Engineer: The target is the transcription negative regulator ChrR protein from Gammaproteobacteria.

Target sequence: MTDQPQTFVIPDVGERTGPGWQVLREGVHVYVLQPGYDDTPRIALLDYEPGASVPWHRHSGDEHIFVLEGSQQDESGVYPAGSYVYNPKGTAHSVASPEGCRVLIQWFAPVVFE

Starting minibinder: SRLTPALKLAIAAVLLFGQGLWAREMGEPEATWRAYFDQAYRLAEEALERPDVTEQEKNTARLILEQRDAQ

In silico complex, binder last:
């Protein structure tokens, strides 16, 4: 019984300025769905305003990104809605979203800004 | 955009796959992390069969299923 995968539901979280959203950095908001270890969430939504970016950072654990709306890009490509991006531990990149996006992210350890 | 049935399946597959990778790295019993992977693969296959699946969601599901072949 205890080994059965849990049903997962993404609630209607509204607009990035609404309840439950926090500013992560200029133009980027976060809504935590599942808290993680220490101060890094396990699962969260990120919402990028058009033109927002996140500077170079390294993944200290695996990161799984699912693009829900709009598109996100990094040095390796452009990822429209429906895309899944797997960033293994040890990889690094900068992220931009010229048109804006909403993404679901699962982290297994914090990112490190270098 | 709206959470279509195909999108929900693709999201669930990604999350379960990530959980399987983590559980295996943490040394959880094989039955535990294999259950995460098996469910992820099942959901990915189901997403591919949905009439509402987008091309990008198909690509996501296929990437997950490729990991089953690599095991």
């Amino acid at each position: 019984m205890t080994d059965q995968p849990q049903t997962f539901v993404i609630p209607d979280v509204g607009e990035r300025t609404g309840p439950g959203w926090q500013v992560l950095r200029e133009g980027v908001h976060v809504y935590v769905l599942q808290p993680g270890y220490d101060d890094t969430p396990r699962i969260a939504l990120l919402d990028y305003e058009p033109g927002a970016s996140v500077p170079w950072h390294r993944h200290s654990g695996d990161e799984h990104i699912f693009v829900l709306e709009g598109s996100q890009q990094d040095e390796s490509g452009v990822y429209p809605a429906g895309s899944y991006v797997y960033n293994p531990k040890g990889t690094a990149h900068s992220v931009a979203s010229p048109e804006g996006c909403r993404v679901l992210i699962q982290w297994f350890a914090p990112v490190v800004f270098e | 955009s709206r959470l279509t049935p195909a999108l929900k399946l693709a999201i669930a597959a990604v999350l379960l796959f990530g959980q399987g990778l983590w559980a295996r790295e943490m040394g959880e019993p094989e039955a535990t992390w294999r259950a995460y992977f098996d469910q992820a693969y099942r959901l990915a296959e189901e997403a591919l069969e949905r009439p509402d699946v987008t091309e990008q969601e198909k690509n996501t599901a296929r990437l997950i299923l490729e990991q089953r072949d690599a095991q």

All structures and binding outcomes here are computational predictions, not measurements.

What happens with P29S+Q56N in the binder?

Analyst: The variant ranks lower than the starting design. Binder Gln56, in helix 3, rests against target Pro80 and Gly82, while Pro29 lies in a binder loop with no lasting target contact. The variant cannot be placed reliably on the target, so its contacts are unknown. Either the shorter amide or a more flexible loop could be responsible.

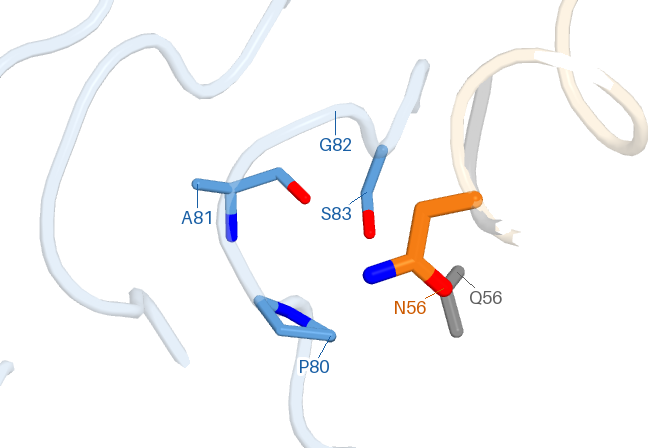
Q56N overlaid on the earlier pose near target Pro80 to Ser83, with the old side chain gray, the new one orange and target residues blue. Throughout, dashed lines are the polar contacts of just the one model drawn; the text goes by what most predictions agree on, which may be fewer bonds.

Engineer: What about A10G+T32S?

Analyst: Predicted binding is weaker, with no dependable binding arrangement. Binder Ala10, in helix 1, sits against target Phe66, whereas Thr32 in binder helix 2 has no steady partner. Glycine removes the contacting methyl group and tends to destabilize helices, a plausible cause, though the changes are not separated.

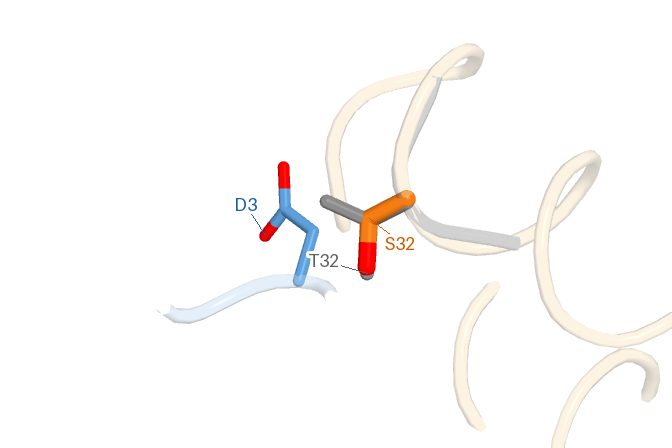
T32S overlaid on the earlier pose, with target Asp3.

Engineer: How does L15K+L63Y fare?

Analyst: Predicted affinity is lower. Binder Leu15 nestles against target Phe8, Leu104 and Gln106, and its backbone hydrogen-bonds to that glutamine. Binder Leu63 only grazes target Tyr84. The new contacts are uncertain, but burying lysine's charge in a largely nonpolar patch could be costly.

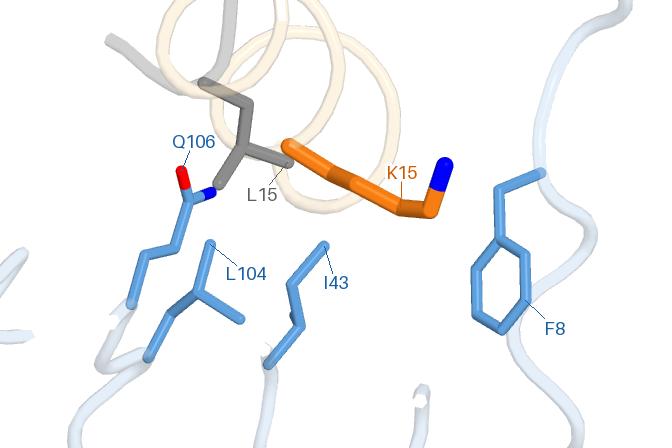
L15K with target Phe8, Ile43, Leu104 and Gln106.

Engineer: And S1M+T60M?

Analyst: The modelled interaction gets weaker, and the binder's position becomes unclear. Binder Ser1 makes a backbone hydrogen bond to target Glu69. Binder Thr60 lies against target Tyr84 and hydrogen-bonds to the target backbone at Gly82 and Tyr84. Methionine is longer and lacks threonine's hydroxyl, so it may suit that close polar fit poorly.

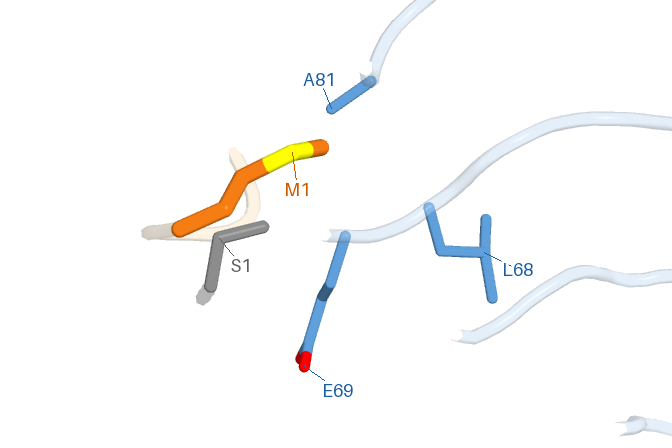
S1M with target Leu68, Glu69 and Ala81.

Engineer: What does L7V+E57K do?

Analyst: It ranks lower. Binder Leu7 leans on target Phe66, and binder Glu57 brushes target Gly82. Valine might fall short of the aromatic ring, and lysine reverses a charge at the interface edge. Without a reliable structure for the variant, either explanation remains open.

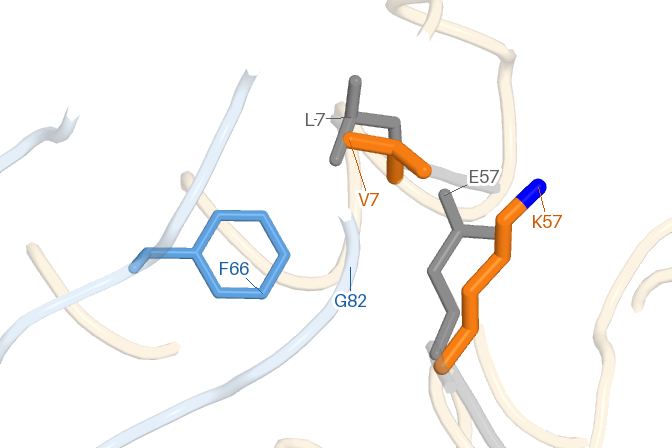
L7V+E57K with target Phe66 and Gly82.

Engineer: What comes of L15M+L21E?

Analyst: Predicted binding is about the same, so the starting design remains the running best. Binder Met15 keeps leucine's contacts and adds target Ile43, as suits a flexible nonpolar chain. Binder position 21 trades packing against target Tyr86 for a hydrogen bond to target His64, but brings its negative charge near target Asp62. Hydrogen bonds from binder Ser1 to target Glu69 and binder Thr60 to target Gly82 also disappear. Gains and losses may cancel.

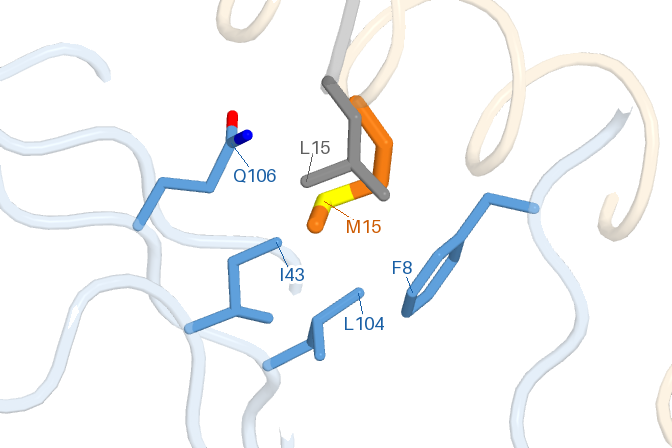
L15M with target Phe8, Ile43, Leu104 and Gln106.

Engineer: How about L15Q+L63D?

Analyst: Predicted affinity is lower, and no clear placement emerges. Glutamine puts a polar amide where binder Leu15 meets target Phe8 and Leu104, while aspartate puts a charge where binder Leu63 skims target Tyr84. Both groups are costly to remove from water, which may explain the result.

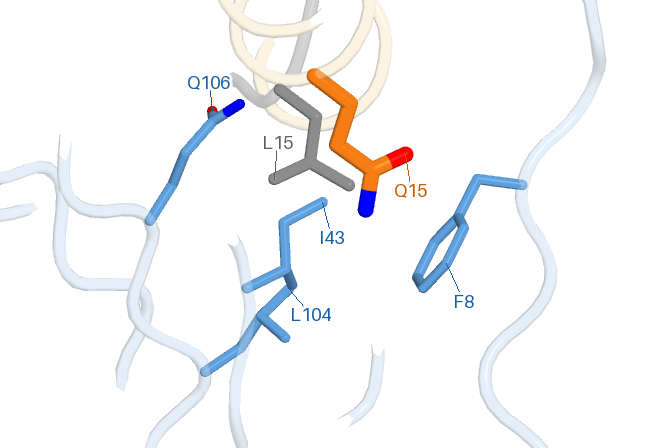
L15Q with target Phe8, Ile43, Leu104 and Gln106.

Engineer: What happens with Q56N+L63F?

Analyst: The modelled interaction gets stronger, making this the running best. Where binder Gln56 rests on target Pro80 and Gly82, the shorter asparagine keeps the Gly82 contact and hydrogen-bonds to the backbone of target Ala81. Binder Phe63 settles against target Tyr84, which leucine hardly reaches, plausibly because the ring offers a broader surface. Q56N also appears in the lower-ranking variant with P29S, so its companion matters, and neither change earns sole credit.

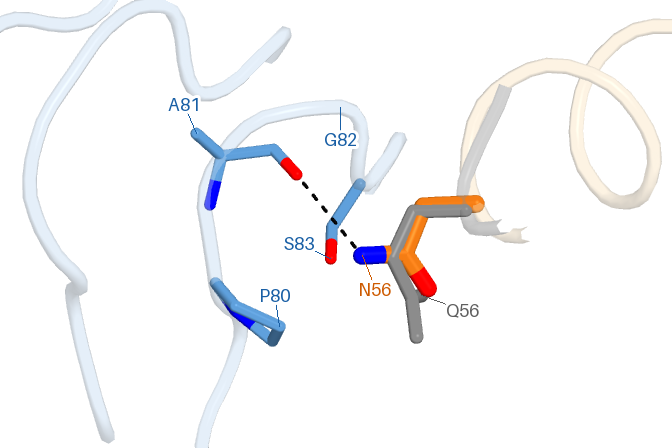
Q56N with target Pro80, Ala81, Gly82 and Ser83.

Engineer: On that background, what does M26A+Q39I do?

Analyst: It ranks higher, and both changes join the running best. Binder position 26, in helix 1, has no steady target contact before or after. Binder Gln39, in helix 2, has none in this background, and isoleucine there just grazes target Gln6. Elsewhere, binder Leu16 gains packing against target Phe8. The benefit may be indirect, since the changed residues' own contacts explain little.

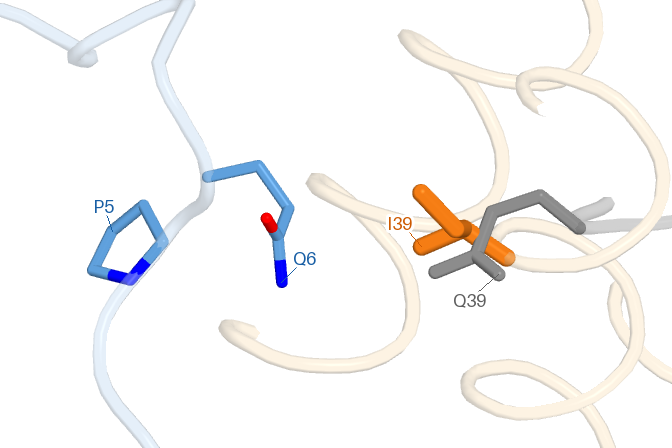
Q39I with target Pro5 and Gln6.

Engineer: And I11W+G18Q?

Analyst: Predicted binding is far weaker than for the running best, with no trustworthy placement. Binder Ile11 fits against target Ile10, Phe66 and Leu68, and binder Gly18 lightly touches target Arg42, Gln106 and Phe108. Both changes add bulk to the contacting face of helix 1, so crowding is a reasonable guess, even though tryptophan is hydrophobic.

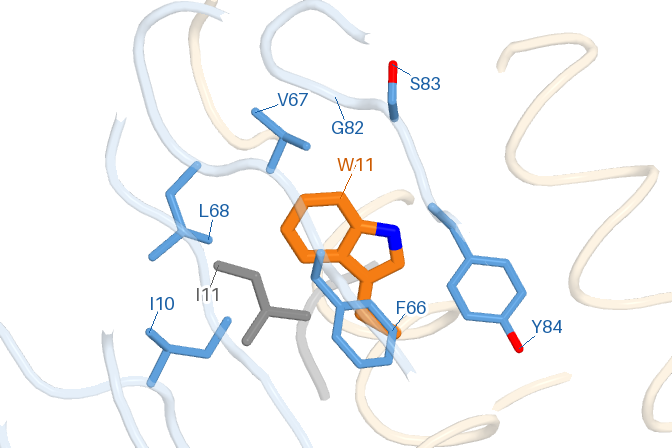
I11W with target Ile10, Phe66, Leu68 and Tyr84.

Engineer: How does W22D+L43I fare?

Analyst: It ranks far lower. Binder Trp22 spreads across target Tyr37, Arg42 and Phe108, while binder Leu43 has no persistent target contact. Aspartate could in principle pair with arginine, but it cannot replace a broad aromatic surface. That loss is the likelier cause, although the variant's geometry is unresolved.

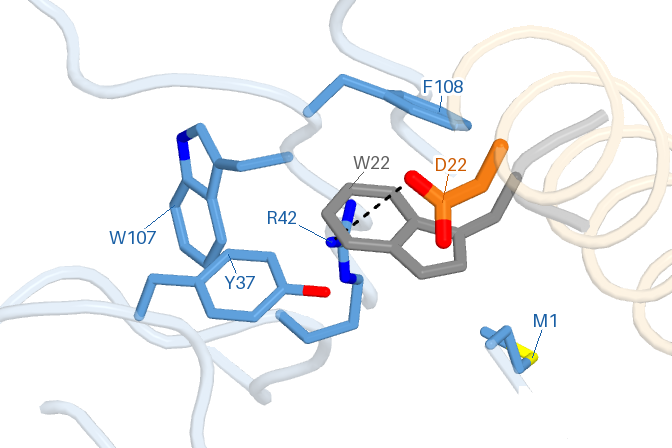
W22D with target Tyr37, Arg42, Trp107 and Phe108.

Engineer: What about G18E+N56I?

Analyst: Predicted affinity is much lower, and the new contacts cannot be established. Binder Asn56 hydrogen-bonds to the backbone of target Ala81, which an isoleucine side chain cannot do. Glutamate adds size and charge at binder Gly18, close to target Arg42, Gln106 and Phe108. Any attraction to the arginine appears insufficient to rescue the pair.

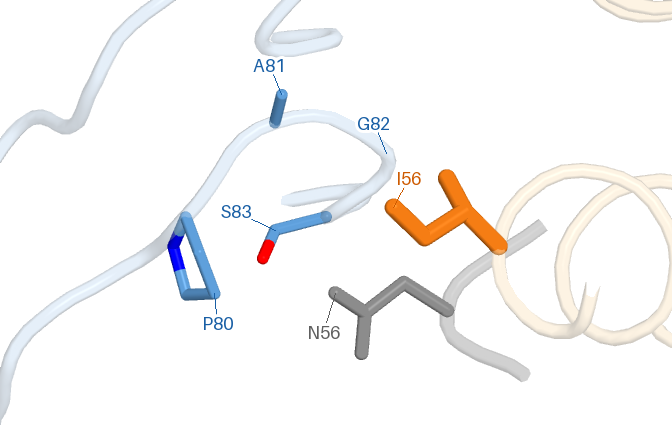
N56I with target Pro80, Ala81, Gly82 and Ser83.

Engineer: What comes of K8T+E57F?

Analyst: The modelled interaction gets much weaker, leaving the binder without a well-defined position. Binder Lys8 has no stable target contact and binder Glu57 merely skims target Gly82, so the contacts do not explain the drop. Threonine's modest tendency to form helices might unsettle helix 1.

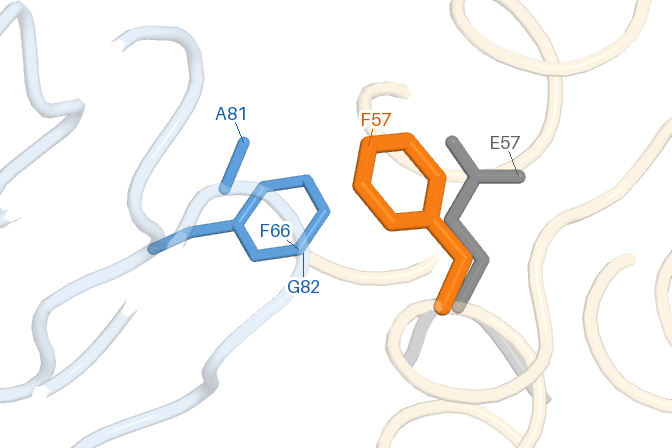
E57F with target Phe66, Ala81 and Gly82.

Engineer: And R50N+T60H?

Analyst: This variant ranks far lower and cannot be positioned with confidence. Arg50 lies in a binder loop without a steady target partner. Binder Thr60 now fits against target Phe66 and Tyr84 and hydrogen-bonds to the backbone of target Gly82. Histidine, like methionine earlier, may be too large here, though neither is tested alone.

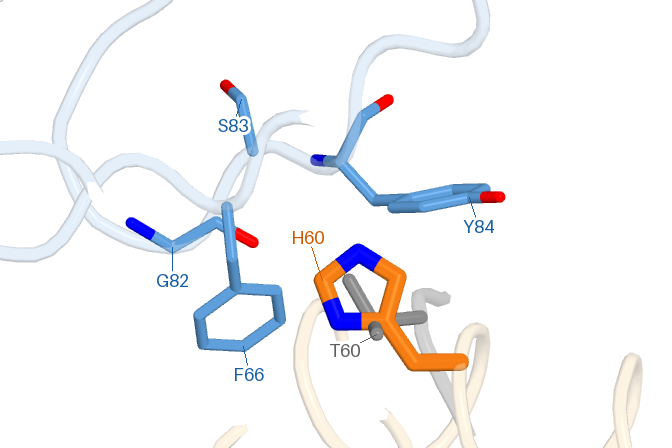
T60H with target Phe66, Gly82, Ser83 and Tyr84.

Engineer: What does L15M+L21M do?

Analyst: Predicted binding is much weaker, with no reliable view of the new contacts. In the running best, binder Leu15 meets target Ile43 and Leu104, and binder Leu21 meets target Phe108. Methionine stays nonpolar but is unbranched and more flexible. Since L15M is tolerated alongside L21E earlier, the trouble may lie with Met21, the combination or the altered background.

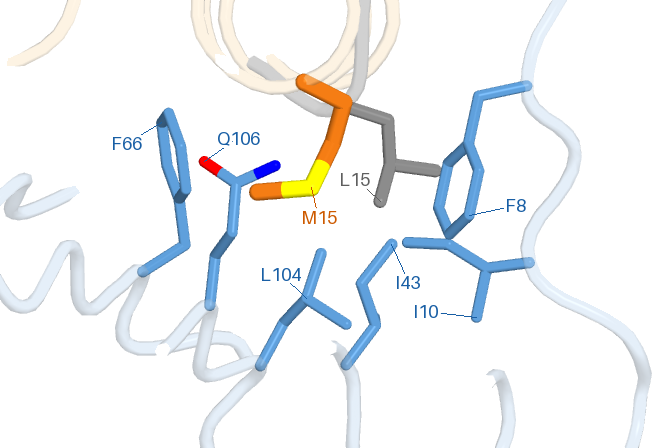
L15M with target Phe8, Ile43, Phe66, Leu104 and Gln106.

Engineer: How about S1H+Q19W?

Analyst: Predicted affinity is far lower. Binder Ser1 bonds to target Glu69 through its backbone, which histidine could in principle preserve. Binder Gln19 lies against target Phe8, where a bulky tryptophan might not fit. That is tentative, because the variant has no settled placement.

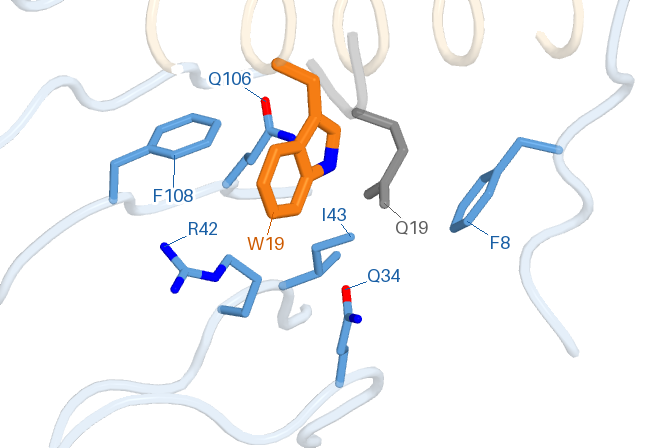
Q19W with target Phe8, Arg42, Ile43 and Gln106.

Engineer: What happens with K8R+W22R?

Analyst: The modelled interaction gets far weaker, and its geometry is uncertain. K8R preserves charge at a binder position with no regular target contact. W22R replaces the ring lying against target Tyr37, Arg42 and Phe108 with a positive group that the target arginine could repel. With W22D also in a much lower-ranking variant, lost aromatic packing is the simpler shared explanation.

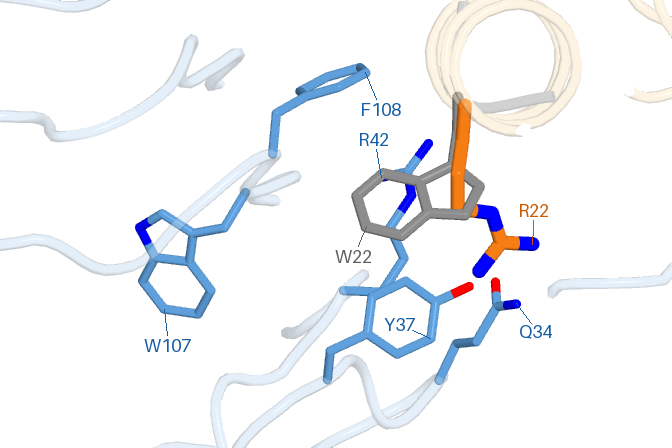
W22R overlaid on the earlier pose, with target Tyr37, Arg42 and Phe108.

Engineer: How does L9N+E46T fare?

Analyst: It ranks much lower, without a convincing bound arrangement. Neither binder Leu9 in helix 1 nor binder Glu46 in helix 2 consistently touches the target, so direct contacts offer no explanation. Both replacements favor helices less and might weaken the binder's own fold.

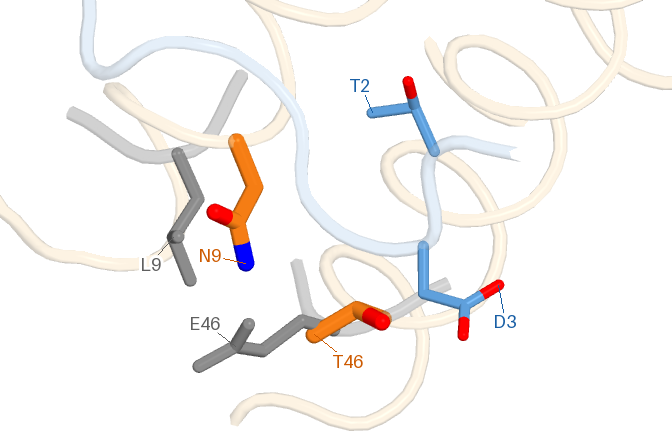
L9N+E46T with target Thr2 and Asp3.

Engineer: What about A13I+E57M?

Analyst: Predicted binding is far stronger, and this becomes the running best. Binder position 13 has no steady target contact with either residue, and binder Met57 only brushes target Gly82, as glutamate does. The differences appear elsewhere: binder Asn56 gains hydrogen bonds to target Ser83 and the backbone of target Pro80, while binder Leu16 loses its packing against target Phe8. The new side chains may adjust how the helices sit, but that is an inference, and neither change is isolated.

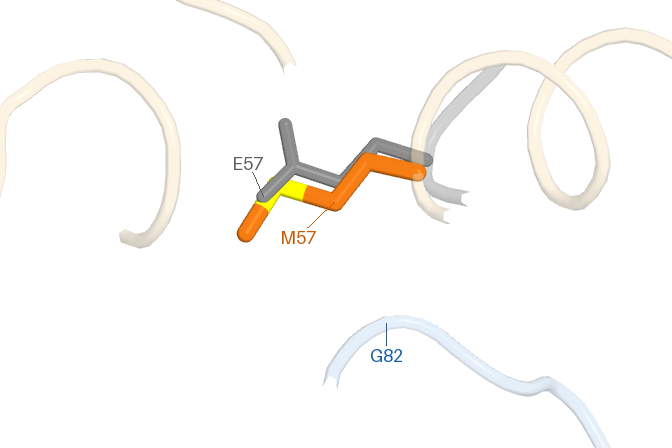
E57M with target Gly82.

Engineer: Which design is best overall?

Analyst: The one carrying A13I+M26A+Q39I+Q56N+E57M+L63F. It ranks far higher than the start, and its interface is predicted with confidence.

Final sequence: SRLTPALKLAIAIVLLFGQGLWAREAGEPEATWRAYFDIAYRLAEEALERPDVTENMKNTARFILEQRDAQ

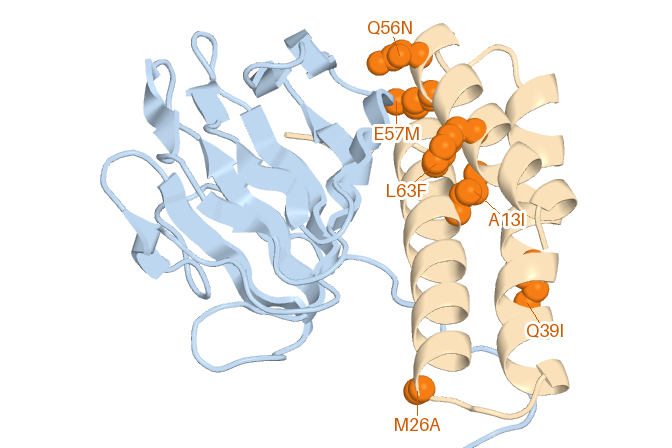
The whole final complex, with the target pale blue, the binder pale orange and side chains that differ from the start as orange spheres.

Engineer: What does this target want from a binder?

Analyst: The predictions favor a closely fitted nonpolar face on helix 1. Binder Leu7, Ala10, Ile11 and Val14 gather around target Phe66, on a strand, and binder Leu15 covers target Phe8, Ile43, Leu104 and Gln106. Further along, binder Leu21 and the aromatic Trp22 meet target Phe108, while binder Gln19 hydrogen-bonds to target Arg42. From helix 2, binder Ala35, Tyr36 and Ile39 rest against target Pro5.

On helix 3, they favor compact hydrogen-bonding side chains, binder Asn56 and Thr60, along the target stretch from Pro80 to Tyr84, with binder Phe63 against that tyrosine. Binder Ile13, Ala26 and Met57 come with higher predicted affinity despite little or no target contact, so supporting positions deserve attention too.

The predictions argue against polar or charged residues at binder position 15, charge in place of Trp22, added bulk at 11, 18, 19 or 60, and trimming at 7 or 10. Replacements that favor helices less also look risky, even away from the target. Because every variant pairs its changes, these preferences for individual positions remain inferences.